User: The target is a cyanobacterial VapC family toxin: MPIWRNFEFFEVPCIRFLTNRSSGVLAKFWTVPRREIVMCDVVKAELFHGAWKSQRREENLRIYRQFCDQYVSLPFDGRAAETFGQVKANLERRGLIIGAYDLQIASIALANDLVLVTHNVKEFSRVDGLRWTDWE

The starting binder is a nanobody: QVQLQESGGGSVQAGGSLRLSCVASGSDSPFFLMDWYRQAPGKQRELVAGILINGIPFYGDFVKGRFTISRDNAKNTVYLQMDSLKPEDTAVYYCAARDLDFDDPDYPYWGHGTQVTVSS

Predicted starting complex, target first:
Amino acid sequence: MPIWRNFEFFEVPCIRFLTNRSSGVLAKFWTVPRREIVMCDVVKAELFHGAWKSQRREENLRIYRQFCDQYVSLPFDGRAAETFGQVKANLERRGLIIGAYDLQIASIALANDLVLVTHNVKEFSRVDGLRWTDWE
Amino acid sequence: QVQLQESGGGSVQAGGSLRLSCVASGSDSPFFLMDWYRQAPGKQRELVAGILINGIPFYGDFVKGRFTISRDNAKNTVYLQMDSLKPEDTAVYYCAARDLDFDDPDYPYWGHGTQVTVSS
């Protein structure tokens, strides 16, 4: 099964925001076939940043590599960069702001015609044309 | 709040088997990672095995296929099946659990430990 058609796109910053107490997204994440989930390199960068600053760096790097290696991960590439410009200009005309990492994640999802899985609905709902769902 | 309770430790002769269990209470959802560590007197605590929420296990090098970790997310329980036990496996075995946390990936919950003693 090709993983690039309407598969859900998992956004990890929302997990951090949610899981200071909740892992509902993680519980559902486990039940969905791995081939139907696509990650992105921007989310991986945040995971690896946490690992590199941690006391058990080598252990955490190994854990996060093993976890992430289960999924295809999309880069912030030239197509995503062009989409980023369009989305950012649109937000500025509307007087709206979203975080730079979240903007990159949204642009990857848009450029690849994916559904973004996120609990950060307030921020991502500002992006015109972005399809999203909340697994919480 | 979150409490981890180990069970299944005890004394066994070399070549024998034990099954450890660890039940997590005080959490409404499964943990991203559940681990077993062990510590023998005078030695540093070392990783025995861990298992991710999606069922991917990993093991310390000394295990060499003798131990099997598994988990039951519905029961918030992790298991360690220990076969072909050796006297050098004698240690206190600790359960640990943690969530996926970008800010503090070293923040585990720990159990009280269960003694495993393997006599020759």
């Amino acid at each position: 099964m090709p993983i690039w058609r309407n598969f859900e796109f998992f956004e990890v910053p929302c997990i951090r925001f949610l899981t200071n107490r909740s892992s509902g997204v993680l519980a559902k994440f486990w039940t969905v076939p791995r081939r139907e989930i696509v990650m992105c390199d921007v989310v991986k960068a945040e995971l690896f940043h946490g690992a590199w600053k941690s006391q058990r760096r080598e252990e955490n790097l190994r854990i996060y590599r093993q976890f992430c290696d289960q999924y295809v991960s999309l880069p912030f590439d030239g197509r995503a960069a062009e989409t980023f410009g369009q989305v950012k200009a649109n937000l500025e005309r509307r007087g709206l702001i979203i975080g730079a990492y979240d903007l990159q994640i949204a642009s990857i999802a848009l450029a690849n015609d994916l559904v973004l899985v996120t609990h950060n609905v307030k921020e991502f709902s500002r992006v015109d044309g972005l399809r999203w769902t909340d697994w919480e | 709040q979150v409490q981890l309770q180990e069970s299944g430790g005890g004394s066994v002769q070399a070549g024998g088997s034990l099954r450890l269990s660890c039940v997590a209470s005080g959490s409404d959802s499964p943990f991203f990672l559940m681990d077993w560590y062990r510590q023998a007197p005078g030695k540093q605590r070392e990783l025995v095995a861990g298992i991710l929420i999606n069922g991917i296990p990993f093991y310390g090098d000394f295990v060499k296929g003798r131990f099997t970790i598994s988990r039951d997310n519905a029961k918030n329980t992790v298991y360690l099946q220990m076969d072909s036990l050796k006297p050098e496996d004698t240690a206190v075995y600790y359960c640990a659990a943690r969530d996926l946390d970008f800010d503090d990936p070293d923040y585990p919950y720990w159990g009280h430990g269960t003694q495993v003693t393997v006599s020759s």

Where do they meet?

Reply: Numbering each chain sequentially, without an antibody scheme, the nanobody's CDR loops cover a largely helical target surface: hydrophobic Leu47, Ile63, Tyr64 and Phe67 beside polar Gln55, Arg56, Glu59 and Asn60. All structures and binding effects here are computed, not measured, and may be mistaken. Each round alters the nanobody and is compared with the best design so far, the reference.

User: First come threonine in place of Pro57, tyrosine in place of Phe102 and lysine in place of Tyr107. Only Phe102 has steady contacts, with target Glu46 and Leu47. Positive, negative or null for affinity?

Reply: Positive, by prediction, making this the reference. Tyr102 lies against target Ile15, Arg16 and Leu47, while Thr57 and Lys107 merely graze the target. Tyrosine may suit that partly polar spot, but no replacement is isolated.

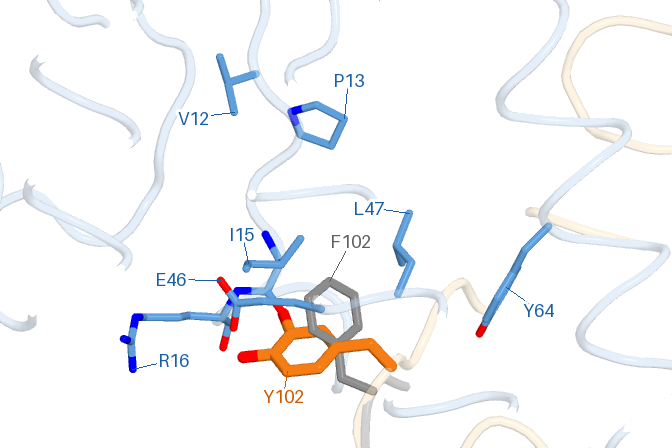
Tyrosine in place of Phe102 near target Ile15, Arg16 and Leu47, with old side chains gray, new ones orange and target residues blue. Each close-up shows one of several predicted models, with close polar atoms joined by dashes; the description keeps to bonds found in a majority of the models.

User: Next, valine in place of Ile56, tyrosine in place of Phe58 and phenylalanine in place of Leu100. The originals touch target Gln66 and Gln70, Ile63, and Leu47 and Tyr64, respectively. How does recognition change?

Reply: Predicted recognition worsens. Val56 loses target Gln66, Tyr58 only brushes Ile63 and Gln66, and Phe100 loses Tyr64. Thinner packing may be responsible.

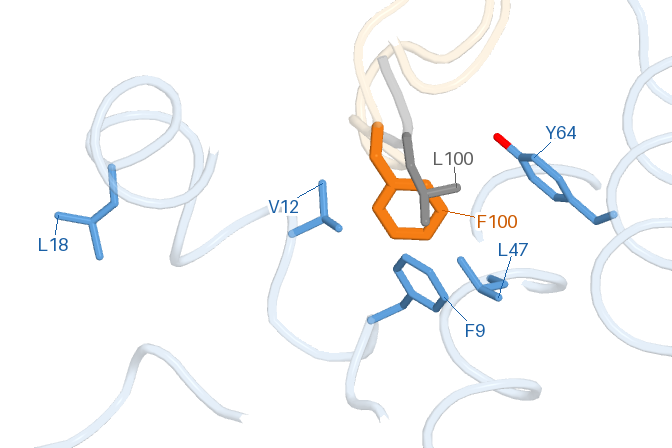
Phenylalanine in place of Leu100, near target Leu47 and Tyr64.

User: Is alanine in place of Leu100, with phenylalanine in place of Tyr102, an upgrade? Both originals share target Leu47.

Reply: No, a predicted downgrade. Phe102 reaches target Leu47 and Tyr64, but Ala100 leaves both for Leu26. Alanine probably fills leucine's space poorly.

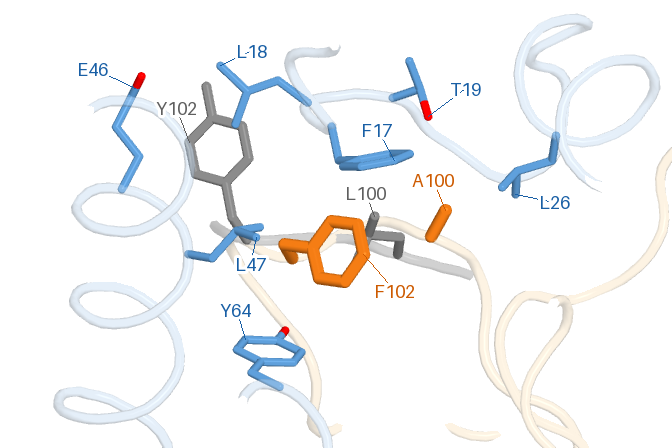
Ala100 and Phe102, near target Leu26, Leu47 and Tyr64.

User: Summarise the effect of aspartate in place of Phe32, glutamine in place of Phe58 and tyrosine in place of Leu100. Phe32 sits on target Ile63, Tyr64 and Phe67, a patch the other two share.

Reply: Greatly reduced predicted binding, with no reliable docking arrangement. Burying charge against hydrophobic side chains is one plausible cause.

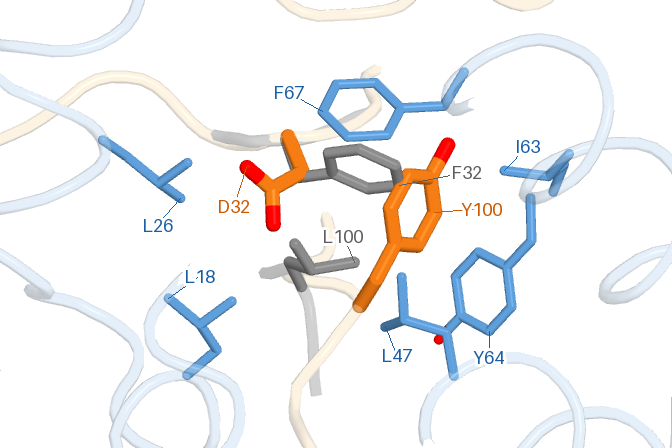
Asp32 and Tyr100 on the reference pose, near target Ile63, Tyr64 and Phe67.

User: Take valine in place of Phe32, lysine in place of Asn54 and leucine in place of Pro105. Asn54 hydrogen-bonds to target Tyr71; Pro105 touches target Ser54 and Asn60. Is association disrupted?

Reply: Yes, severely, in the prediction. No trustworthy pose emerges, so contacts cannot apportion blame, though valine may be too small to replace Phe32's ring.

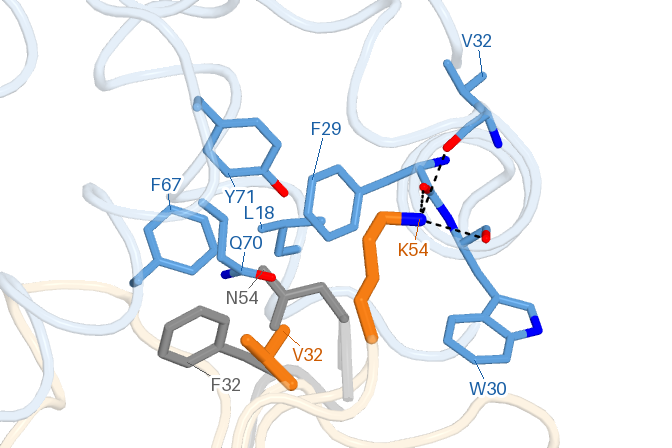
Val32 and Lys54, near target Trp30, Phe67 and Tyr71.

User: Rate glutamate in place of Gly55, which lacks steady contacts, with valine in place of Ile56, which meets target Gln66 and Gln70.

Reply: Most likely positive for predicted affinity, and both carry forward. Glu55 makes no lasting contact and Val56 keeps only target Gln70, so the contacts leave the gain unexplained.

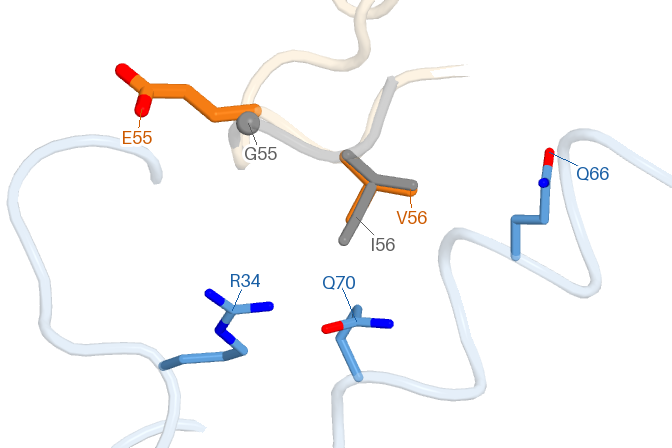
Glu55 and Val56, near target Arg34, Gln66 and Gln70.

User: How do valine in place of Ser29 and valine in place of Tyr102 alter recognition? Ser29 hydrogen-bonds to target Ser23's backbone; Tyr102 now touches target Leu18 and Leu47.

Reply: Predicted recognition is essentially unchanged, and the reference stays. Val29 rests on target Ala27 and Val102 on Leu47. Neither the serine's hydrogen bond nor the ring seems essential.

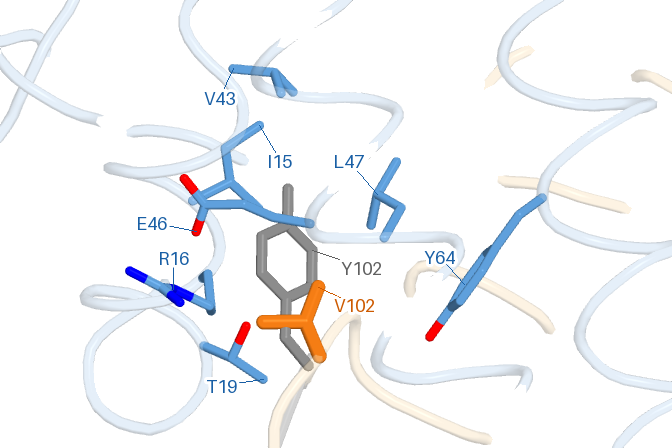
Valine in place of Tyr102, near target Glu46 and Leu47.

User: Is glutamate in place of Phe32, with glutamate in place of Pro105, an upgrade? Phe32 holds its hydrophobic patch, and Pro105 touches target Ser54.

Reply: No, a steep predicted downgrade, without a credible pose. Charge at 32 again looks unsuitable, although losing proline's rigidity could also matter.

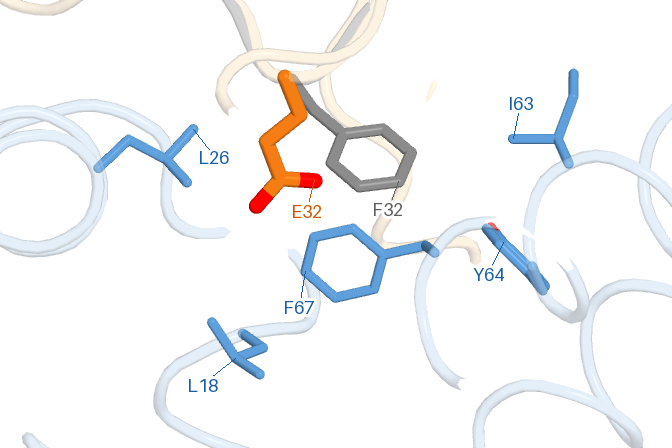
Glu32 on the reference pose, near target Ile63, Tyr64 and Phe67.

User: Summarise isoleucine in place of Phe32, tyrosine in place of Phe58 and tyrosine in place of Leu100. Their present partners include target Phe67, Ile63 and Leu47, respectively.

Reply: Predicted binding falls sharply, and the placement is uncertain. Hydrophobicity alone may not suffice at 32, but either tyrosine could contribute.

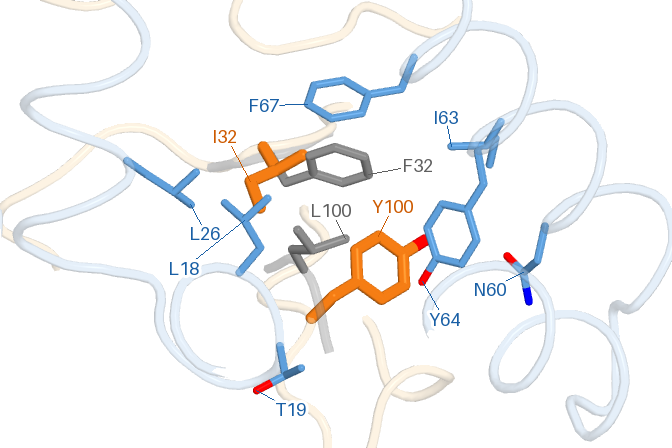
Ile32 and Tyr100 on the reference pose, near target Ile63, Tyr64 and Phe67.

User: Do leucine in place of Tyr102 and arginine in place of Pro108 disrupt association? Tyr102 touches target Leu18 and Leu47; Pro108 skims target Arg56.

Reply: No, predicted association is promoted, giving a new reference. Leu102 nestles against target Glu46, Leu47 and Tyr64. Arg108 forms a salt bridge with target Glu59, despite nearing the like-charged Arg56. Either the packing or the ion pair could explain the gain.

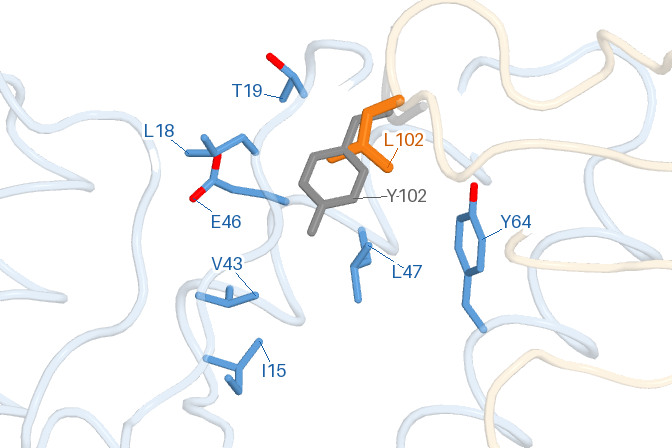
Leucine in place of Tyr102, near target Glu46, Leu47 and Tyr64.

User: Rate proline in place of Asn54 with lysine in place of Arg108. Asn54 hydrogen-bonds to target Tyr71 and Phe67's backbone, while Arg108 pairs with Glu59.

Reply: Negative, the prediction suggests. Lys108 preserves the salt bridge. Pro54 contacts target Arg34, Phe67, Gln70 and Tyr71 but loses the hydrogen bonds, which seems the likelier cost.

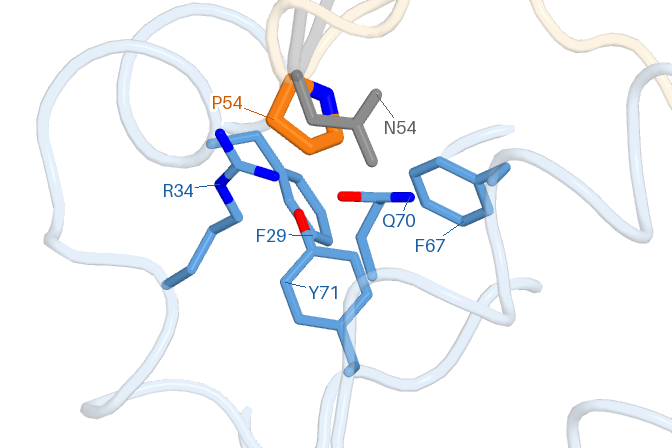
Proline in place of Asn54, near target Phe67 and Tyr71.

User: How do glutamate in place of Asp101 and asparagine in place of Leu102 affect recognition? Asp101 grazes target Thr19; Leu102 meets Glu46, Leu47 and Tyr64.

Reply: Modelled recognition stays about level, so the reference stands. Glu101 brushes target Arg21 and Asn102 loses steady contact. Packing at 102 may be dispensable, or new hydrogen bonds, from nanobody Tyr37 to target Arg56 and nanobody Arg98 to target Tyr64, may compensate.

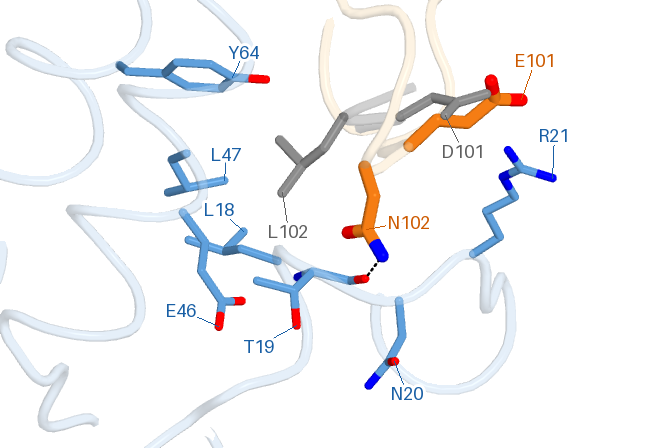
Glu101 and Asn102, near target Arg21, Leu47 and Tyr64.

User: Is valine in place of Asn54, with leucine in place of Val56, an upgrade? Asn54 bonds to target Phe67 and Tyr71; Val56 touches Gln70.

Reply: No, a computed downgrade. Leu56 adds target Gln66, but Val54 keeps neither partner, making only a backbone hydrogen bond to target Arg34. As with proline, the missing amide probably matters.

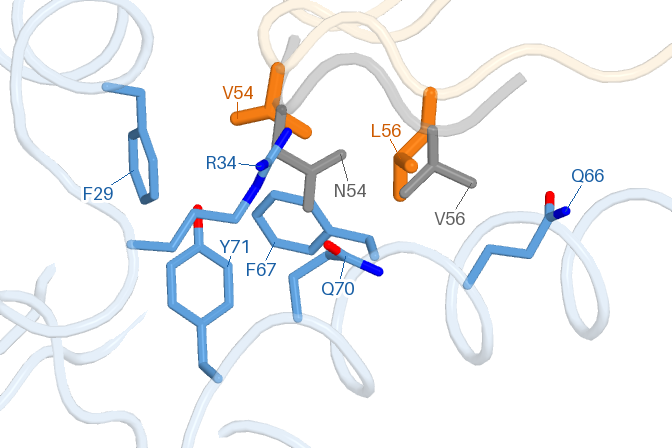
Val54 and Leu56, near target Gln66, Phe67, Gln70 and Tyr71.

User: Summarise methionine in place of Phe32 with histidine in place of Asp106. Phe32 covers its usual patch; Asp106 hydrogen-bonds to target Asn60 and the backbone of Gln55 and Arg56.

Reply: Much weaker predicted binding. Met32 keeps target Phe67 but trades Ile63 and Tyr64 for Phe17 and Leu18, and His106 has no stable contact. Two likely anchors are disturbed together.

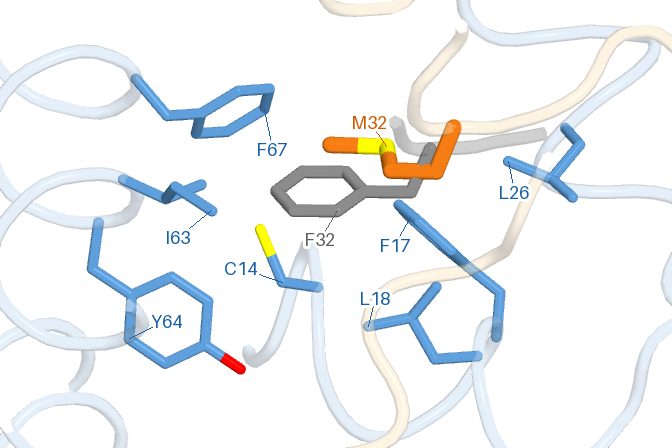
Methionine in place of Phe32, near target Phe17, Leu18 and Phe67.

User: Do glutamate in place of Arg98 and phenylalanine in place of Leu100 disrupt association? Arg98 hydrogen-bonds to target Asn60; Leu100 touches Phe17, Leu47 and Tyr64.

Reply: Yes, predicted association suffers. Phe100 retains target Leu47 and Tyr64, and Glu98 gains a salt bridge with Arg56. However, nanobody positions 98 and 106 both lose their bonds to target Asn60, perhaps outweighing that gain.

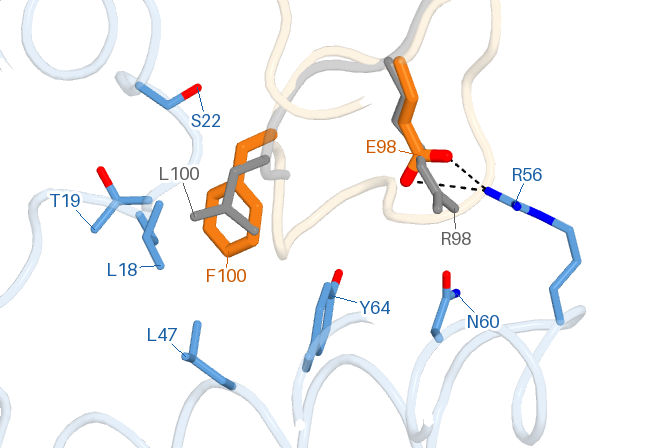
Glu98 and Phe100, near target Leu47, Arg56 and Asn60.

User: From those same contacts, rate lysine in place of Arg98 with phenylalanine in place of Leu100.

Reply: Probably null for predicted affinity, leaving the reference unchanged. Lys98 lightly touches target Asn60 and Ile63; Phe100 meets Val12, Leu18, Leu47 and Tyr64. Only position 98 differs from the previous round, implicating glutamate there, possibly through repulsion of nanobody Asp106.

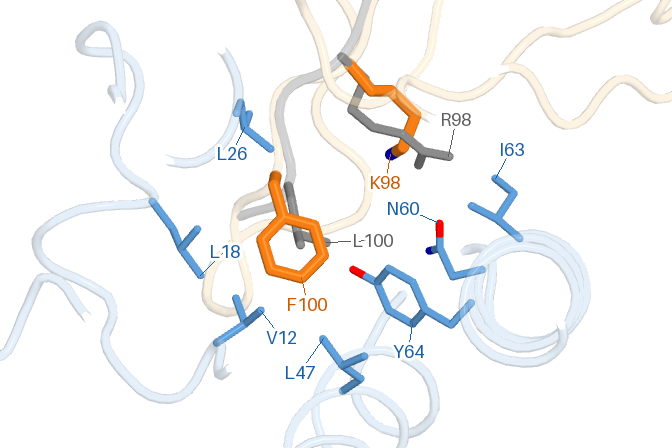
Lys98 and Phe100, near target Leu47, Asn60 and Tyr64.

User: Which design is best overall?

Reply: The one from round ten: QVQLQESGGGSVQAGGSLRLSCVASGSDSPFFLMDWYRQAPGKQRELVAGILINEVTFYGDFVKGRFTISRDNAKNTVYLQMDSLKPEDTAVYYCAARDLDLDDPDKRYWGHGTQVTVSS

It carries Glu55, Val56, Thr57, Leu102, Lys107 and Arg108. Its predicted binding is far better than the start's, with moderate confidence in the interface.

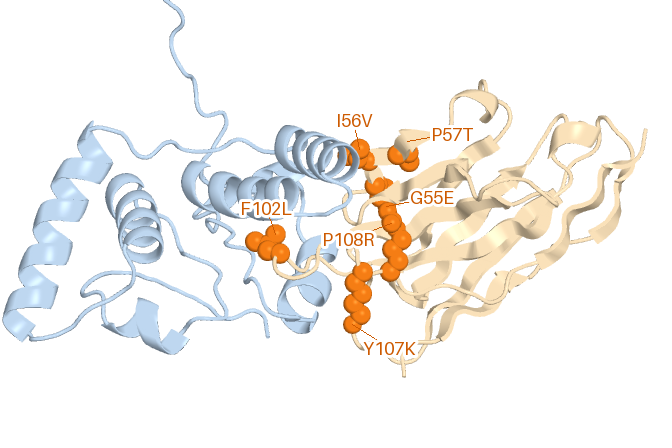
The final complex, with the target pale blue, the nanobody pale orange and side chains differing from the start as orange spheres.

User: What does this target want from a binder?

Reply: The predictions favor aromatic Phe32 on target Ile63, Tyr64 and Phe67, with leucine or possibly phenylalanine at 100 against target Leu47. Around that core they favor hydrogen bonding, from Asn54 to target Phe67 and Tyr71 and from Asp106 to target Gln55, Arg56 and Asn60. Positive side chains suit 98 and apparently 108, which faces target Glu59. Position 102 is permissive.

They discourage replacing Phe32, shrinking Leu100 to alanine, putting glutamate at 98, or giving up the hydrogen bonds at 54 and 106. Since replacements always come in groups, most of these preferences remain inferences.